# Editing a nanobody against a DUF2478 domain protein

The target is a DUF2478 domain-containing protein from Magnetospirillum.

Target sequence: MPAPSPAIAAVVYAPGQPVEALLRDFAAELAAAGVRLGGLLQRTVPGPDHCKCRMEVVELDSGRHLSISQDLGSGSSSCSLDPSALAEASGAVRRAVEARVELVMVNKYGKAEQSGGGLAAEMLQAMSEGVPLLTTVPAALVDDWRAFTGDAGALLAPEAAALRAWWQSGVG

Starting nanobody, numbered sequentially along the chain: QVQLQESGGGLVQAGGSLRLSCAASGSVSSDYVVTWYRQAPGKQREWVATMLKRGIELYASSVEGRFTLSRDNAKNTVYLQMNSLKPEDTAVYYCNLLTPKGNYWGQGTQVTVSS

The two are predicted to dock like this:
Amino acid sequence: MPAPSPAIAAVVYAPGQPVEALLRDFAAELAAAGVRLGGLLQRTVPGPDHCKCRMEVVELDSGRHLSISQDLGSGSSSCSLDPSALAEASGAVRRAVEARVELVMVNKYGKAEQSGGGLAAEMLQAMSEGVPLLTTVPAALVDDWRAFTGDAGALLAPEAAALRAWWQSGVG
Amino acid sequence: QVQLQESGGGLVQAGGSLRLSCAASGSVSSDYVVTWYRQAPGKQREWVATMLKRGIELYASSVEGRFTLSRDNAKNTVYLQMNSLKPEDTAVYYCNLLTPKGNYWGQGTQVTVSS
Repeated sequence: MPAPSPAIAAVVYAPGQPVEALLRDFAAELAAAGVRLGGLLQRTVPGPDHCKCRMEVVELDSGRHLSISQDLGSGSSSCSLDPSALAEASGAVRRAVEARVELVMVNKYGKAEQSGGGLAAEMLQAMSEGVPLLTTVPAALVDDWRAFTGDAGALLAPEAAALRAWWQSGVG
Repeated sequence: QVQLQESGGGLVQAGGSLRLSCAASGSVSSDYVVTWYRQAPGKQREWVATMLKRGIELYASSVEGRFTLSRDNAKNTVYLQMNSLKPEDTAVYYCNLLTPKGNYWGQGTQVTVSS
């Protein structure tokens, strides 16, 4: 008899995998099925200069777009987080957890979260309060993610079938 | 710099087996992530399988149970054992090596499965 799936899951992705679209499509699928969703989905858009990246998040309960990175001008190779947009993103996740949505999605667990920043506290809140959590994790950070969750979460292949199987196994 | 060479492709009848190799040359740490992708003509590149640093293996549902990853760290080589091959497995197979120092791709090896 298979063990119940953990309520915490991370989609593991490697270079060239379209994980942003995967989560967007999954969120749309669950919303169409009437699942109450909260949290944020990230999308990466080209900046005004190909040497920069620009990140936006979409708040699931409002559809509102937040820019969470700053354009530091030409010559910069990093996208730094906009503190005010990060605070708004944090609030969106906290509201979803407090509302007891059926699934909180936070894309992603990345370098900021590895260092204890970004949305790490909000992910811990969801876990401690028992609200199901789905995120993405780069393959290079899987060991850090496992430490972050005390090895309690599921690691999902980056395809829709894995997400569906996880959800259908009794998480939701 | 790291260079990757895929090998082991070829023509095989449906139901047959092939073992692909992805050999890394150059200065490579043994602590790396390997991913196999495949691309059939006219289709988008498709993820096949990933081996994480600590040996956790993830497989696409289309190949799970038929394909198996393994690694020989002494040779800096990762293998993809492909069993019970089907015509829909026909594609160019690429390996990707992700290390702390870089993200490297091979040139690909052709696998053709005849009915």

Every structure and effect on binding here is a computed prediction, not a measurement.

## Trial 1: N96D, L98W, N103F

The variant with N96D, L98W and N103F is predicted to bind far more weakly than the starting design. All three CDR3 positions originally meet the target's P15, N96 only lightly, and L98 also rests against target A140. The variant has no reliable placement, perhaps because the new aromatic rings crowd the proline.

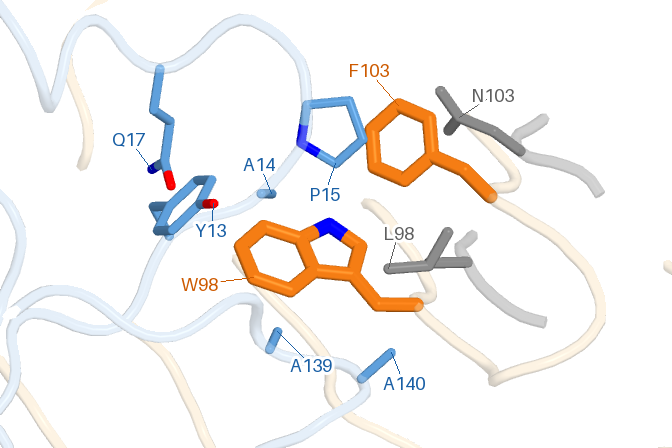
L98W and N103F near target P15 and A140, with old side chains gray, new ones orange and target residues blue. The close-ups each come from a single predicted structure, whose polar contacts are dashed; the text counts only contacts that most of the models share.

## Trial 2: L52G, N96G, L98M

Modelling L52G, N96G and L98M suggests much poorer binding. In CDR2, L52 covers the target's A139 and V142, a nonpolar patch that glycine would leave bare. The other edits disturb the surroundings of target P15, and no convincing complex emerges.

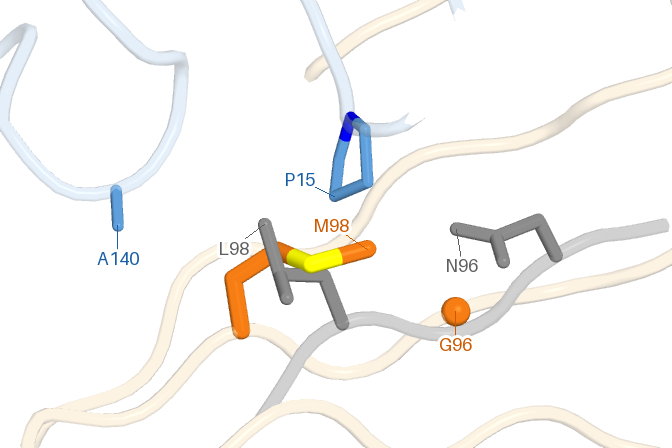
L98M and N96G beside target P15 and A140.

## Trial 3: T35M, R54W, I56D

With T35M, R54W and I56D, affinity will probably fall sharply. The binder's T35 lies against target A14, R54 forms a salt bridge with target D143, and I56 grazes target R146 and L155. Tryptophan cannot supply that bridge, though with the variant's position unresolved, the cause stays uncertain.

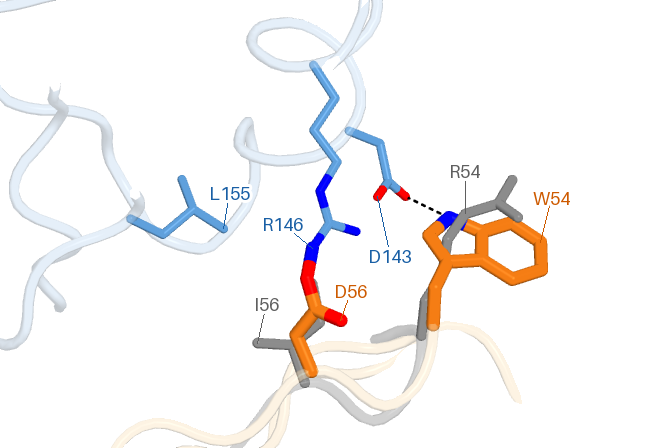
R54W and I56D near target D143, R146 and L155.

## Trial 4: L52R, R54L, N103L

Predicted affinity for L52R, R54L and N103L is badly compromised. CDR2 now has a charge where it met the target's nonpolar A139 and V142, and a hydrocarbon where it met acidic D143. Both mismatches could explain the lack of a dependable pose, as could the edit beside target P15.

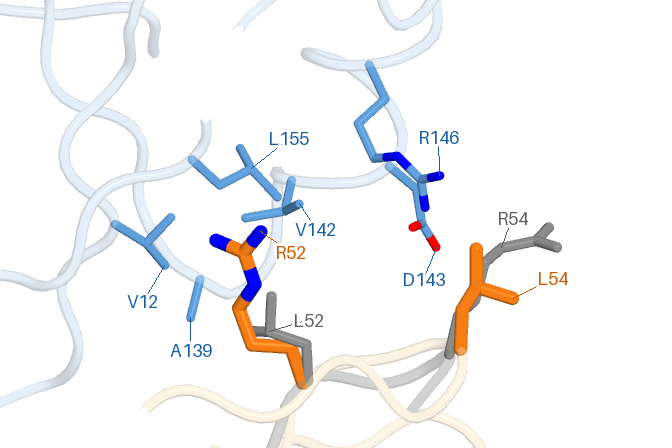
L52R and R54L, laid onto the earlier pose, near target A139, V142 and D143.

## Trial 5: V28I, I56E, N103E

Adding V28I, I56E and N103E gives a stronger predicted binder. Where I56 only brushed the target's R146 and L155, E56 makes a salt bridge with R146. E103 keeps the contact with target P15, CDR1 position 28 still has no lasting contact, and the binder's Y37 slips off target Q17.

The new charge pair is the likeliest source of the gain, although it is not tested alone. All three edits carry forward into the current lead.

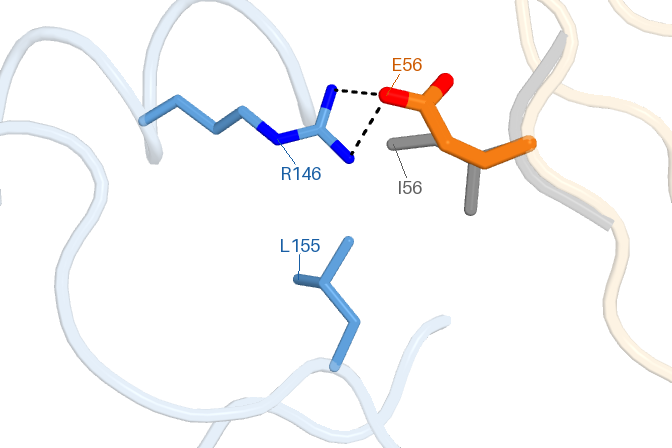
I56E beside target R146 and L155.

## Trial 6: T50Y, R54Q, L58F

Calculations on T50Y, R54Q and L58F point to much poorer binding than the current lead. The binder's T50 skims target A14, and L58 sits against V12 on a target strand. Larger rings may not fit there, and glutamine drops the charge that pairs with target D143. The variant cannot be placed reliably.

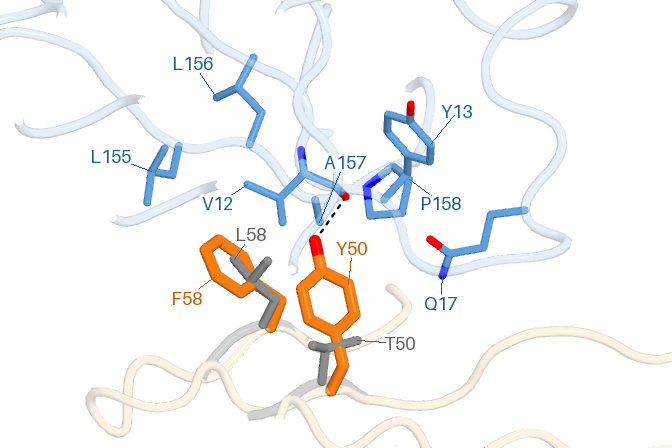
T50Y and L58F near target V12, Y13 and L155.

## Trial 7: K53D, R54Y, L58P

After K53D, R54Y and L58P, affinity is expected to decrease. The binder adopts a different pose: position 54 leaves target D143 for Q17 and P18, position 58 moves from target V12 to A14, and position 53 loses its faint contact with A140 and D143. Turning this basic pair into an acid and an aromatic plausibly removes CDR2's attraction to D143.

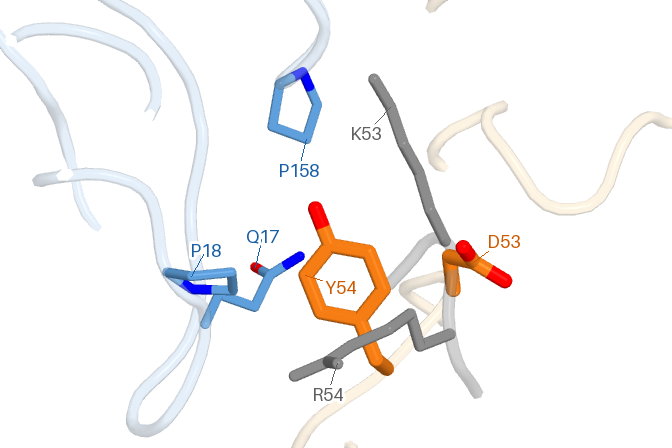
R54Y and K53D near target Q17, P18 and P158, with the old binder laid onto the new pose.

## Trial 8: L52Y, K53Y, L58F

The affinity forecast for L52Y, K53Y and L58F is severely reduced. The two leucines ordinarily cover target A139, V142 and V12, with K53 loosely beside A140 and D143. Three aromatic rings may be too bulky for this surface, but there is no trustworthy complex to confirm it.

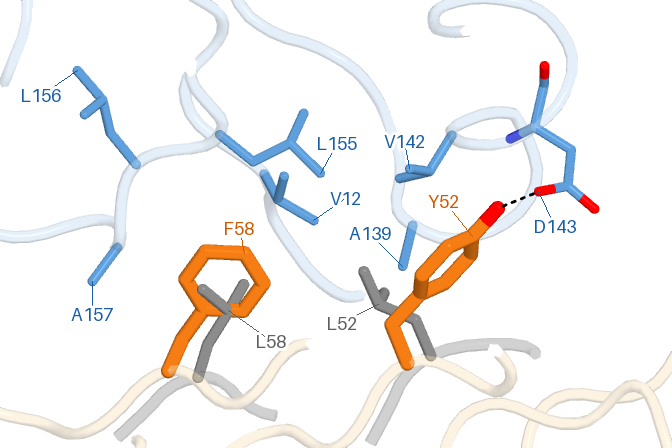
L52Y and L58F near target V12, A139 and V142.

## Trial 9: V33L, L52E

V33L with L52E makes a far weaker binder in the model. Both original residues lean on target A139, and L52 also on V142. In the altered pose, L33 meets target V12 while E52 meets A14 and Q17. Glutamate is a poor match for the nonpolar patch, which may drive the shift.

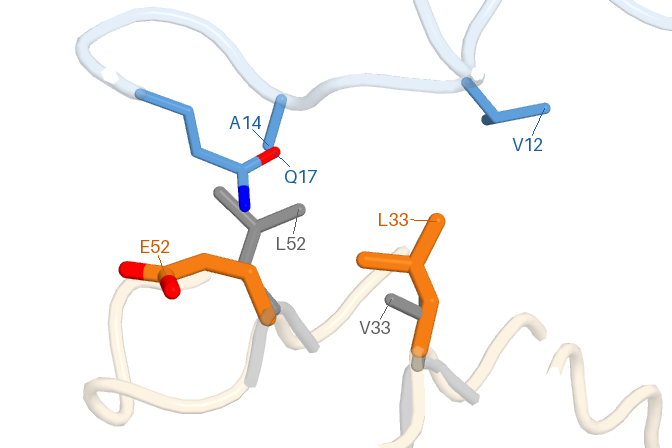
L52E and V33L near target V12, A14 and Q17, with the old binder laid onto the new pose.

## Trial 10: T35D, E56Q

Modelling T35D and E56Q indicates a large loss of binding. Aspartate brings a charge to the CDR1 position facing the target's nonpolar A14, while glutamine cannot keep the salt bridge to target R146. Either could be why no clear binding arrangement appears.

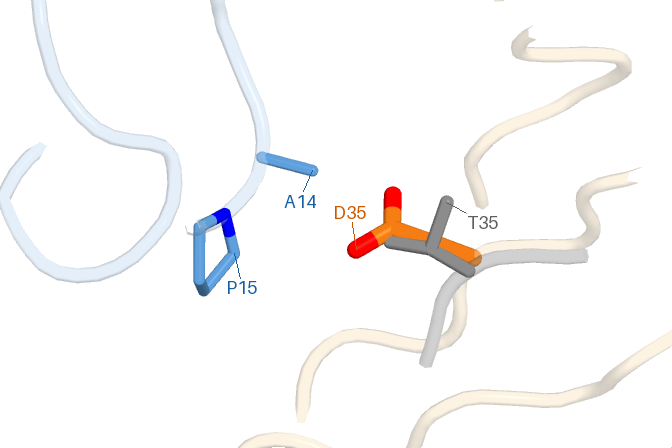
T35D beside target A14 and P15.

## Trial 11: K53P, E56Q, E103D

With K53P, E56Q and E103D, affinity will probably drop steeply. The charge opposite target R146 is again missing, proline constrains CDR2 near target A140 and D143, and aspartate shortens the side chain touching target P15. The pose is too uncertain to separate these effects.

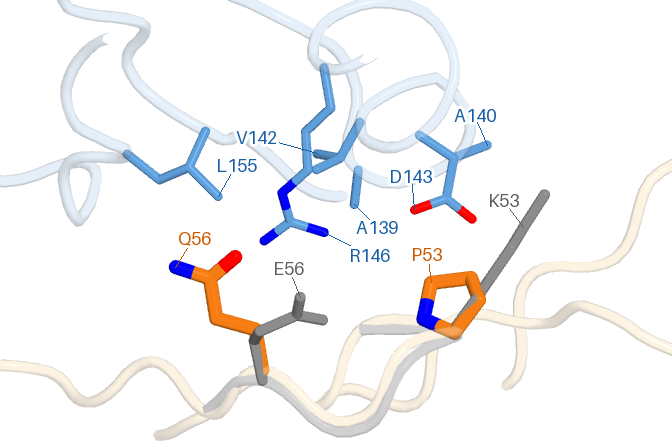
K53P and E56Q, laid onto the earlier pose, near target A140, D143 and R146.

## Trial 12: L52W, R54Q, E103V

Expected affinity for L52W, R54Q and E103V is greatly diminished. The edits alter the contacts with target V142, D143 and P15 respectively, and leave no credible pose. R54 sits close to the target's like-charged R146, but any relief from neutralizing it does not rescue this combination.

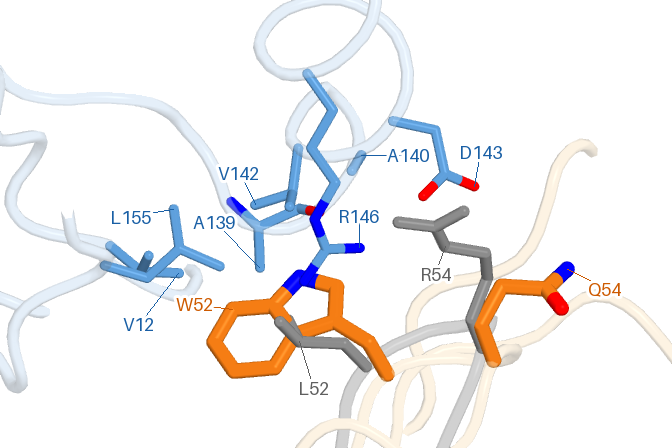
L52W and R54Q, laid onto the earlier pose, near target V142, D143 and R146.

## Trial 13: V34A, K101D

V34A with K101D is predicted to bind more strongly than the current lead. Neither position, in CDR1 and CDR3 respectively, holds a persistent target contact before or after, so the contacts do not explain the gain. Both edits join the current lead.

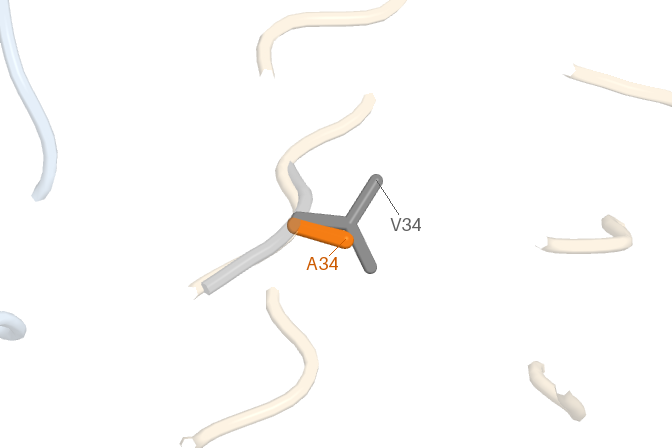
V34A, with no target residue close enough to be drawn.

## Trial 14: R54K, N96F, L98V

Calculations on R54K, N96F and L98V suggest poorer binding. K54 still touches target D143 but loses the salt bridge, so a positive charge alone may not replace arginine's reach and geometry. F96 makes fuller contact with target P15 than asparagine did, but V98 and E103 both lose theirs, leaving V98 just grazing target A140.

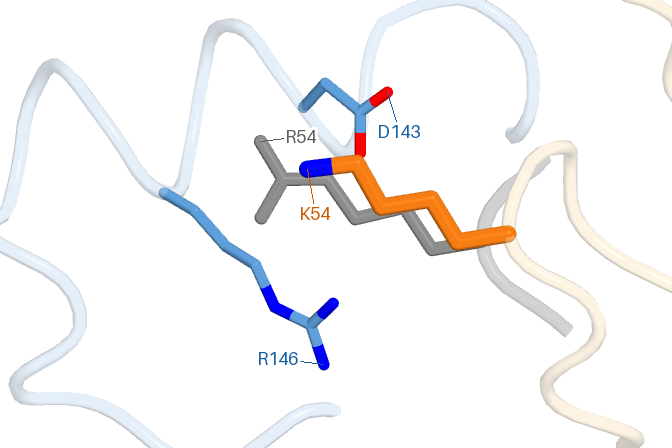
R54K beside target D143 and R146.

## Trial 15: V33A, L98A, G102D

With V33A, L98A and G102D, affinity will probably increase. The alanines keep their predecessors' contacts, A33 with target A139 and A98 with target P15, while D102 has no regular partner, just like the glycine.

Elsewhere, the binder's Y37 gains a hydrogen bond to the backbone of target A14, N96 settles against P15, and P100 meets L141. In exchange, K53 loses its contact and hydrogen bond with target A140, and S61 gives up a hydrogen bond to E159. Smaller side chains may let the surfaces seat more closely. All three edits are kept.

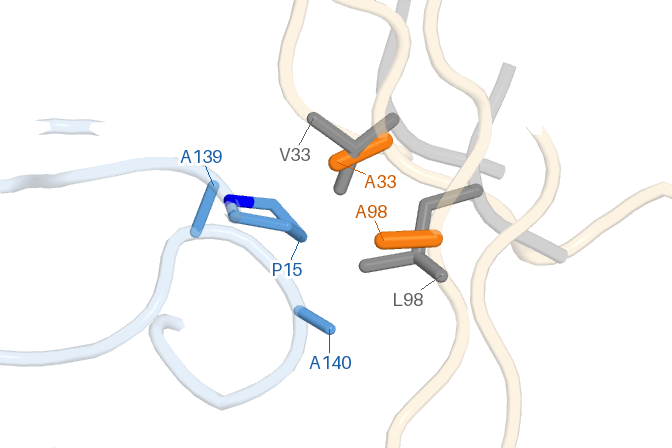
L98A and V33A beside target P15, A139 and A140.

## Trial 16: E56Y, T99W

Predicted affinity for E56Y and T99W is heavily compromised relative to the current lead. Y56 trades the salt bridge with target R146 for contact with L155. W99, like threonine, only skims target A140, and Y37 gains contact with target A14. The added contacts apparently do not offset the lost charge pair.

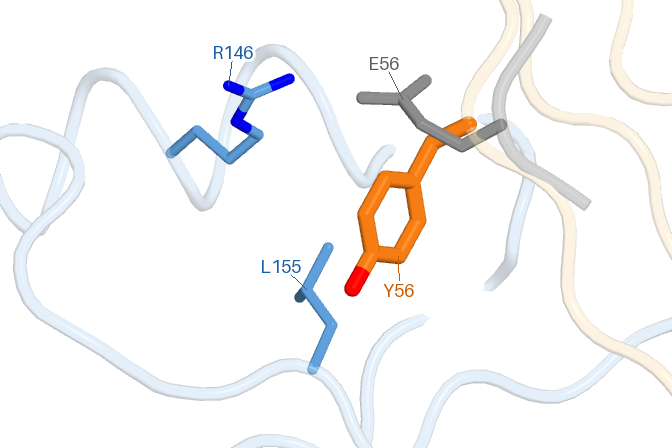
E56Y beside target R146 and L155.

## Trial 17: L52F, P100G

The L52F and P100G variant is a much weaker predicted binder. F52 keeps target A139 and V142 and also reaches V12 and L155, while L58 gains target L155 and Y37 gains A14.

However, G100 loses proline's backbone hydrogen bond to target K111 and its contact with L141. R54's salt bridge also breaks, W47 leaves target Q17, and N96 leaves P15. The larger ring may displace its neighbors, or glycine may loosen CDR3.

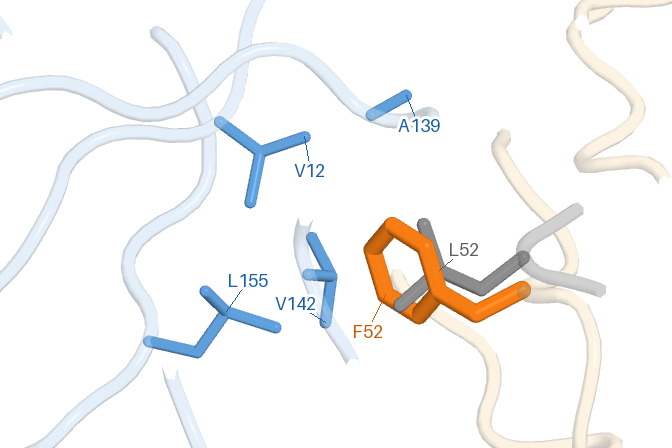
L52F among target V12, A139, V142 and L155.

## The final design

The best design comes from trial 15 and is predicted to bind far better than the start, with a confidently modelled interface. It carries V28I, V33A, V34A, I56E, L98A, K101D, G102D and N103E. Its model also shows salt bridges from binder D101 to target K111 and from binder K53 to target D143.

Final sequence: QVQLQESGGGLVQAGGSLRLSCAASGSISSDYAATWYRQAPGKQREWVATMLKRGEELYASSVEGRFTLSRDNAKNTVYLQMNSLKPEDTAVYYCNLATPDDEYWGQGTQVTVSS

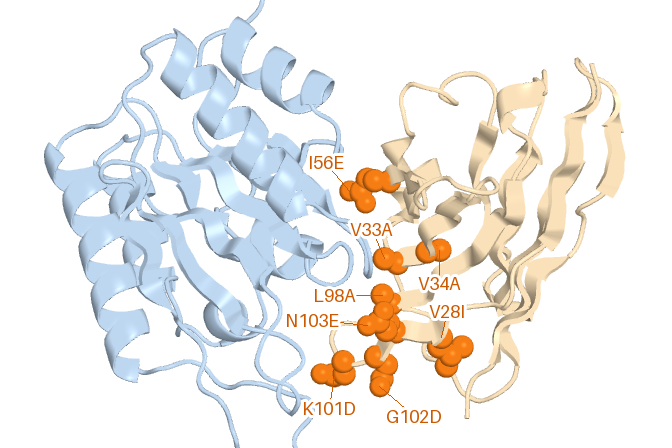
The whole final complex, with the target pale blue, the binder pale orange and the side chains that differ from the start as orange spheres.

## What this target wants

The predictions favor complementary charges facing the target's helices: binder R54 and K53 against D143, E56 against R146, and D101 against K111. They also favor modest nonpolar side chains, with binder L52 on target A139 and V142, L58 on V12, and A33 on A139.

The target's A14 and P15 loop is held by binder T35, N96, A98, E103 and W105, with Y37 hydrogen bonding to its backbone. Framework W47 covers target Q17 and A157 through E159, and the backbone of S61 bonds to E159. In CDR3, P100 engages target K111 and L141.

The predictions argue against replacing L52 or R54, neutralizing E56, or adding bulky rings around the nonpolar contacts. Because every trial combines edits, these preferences are inferred from recurring patterns and remain unproven for any single position.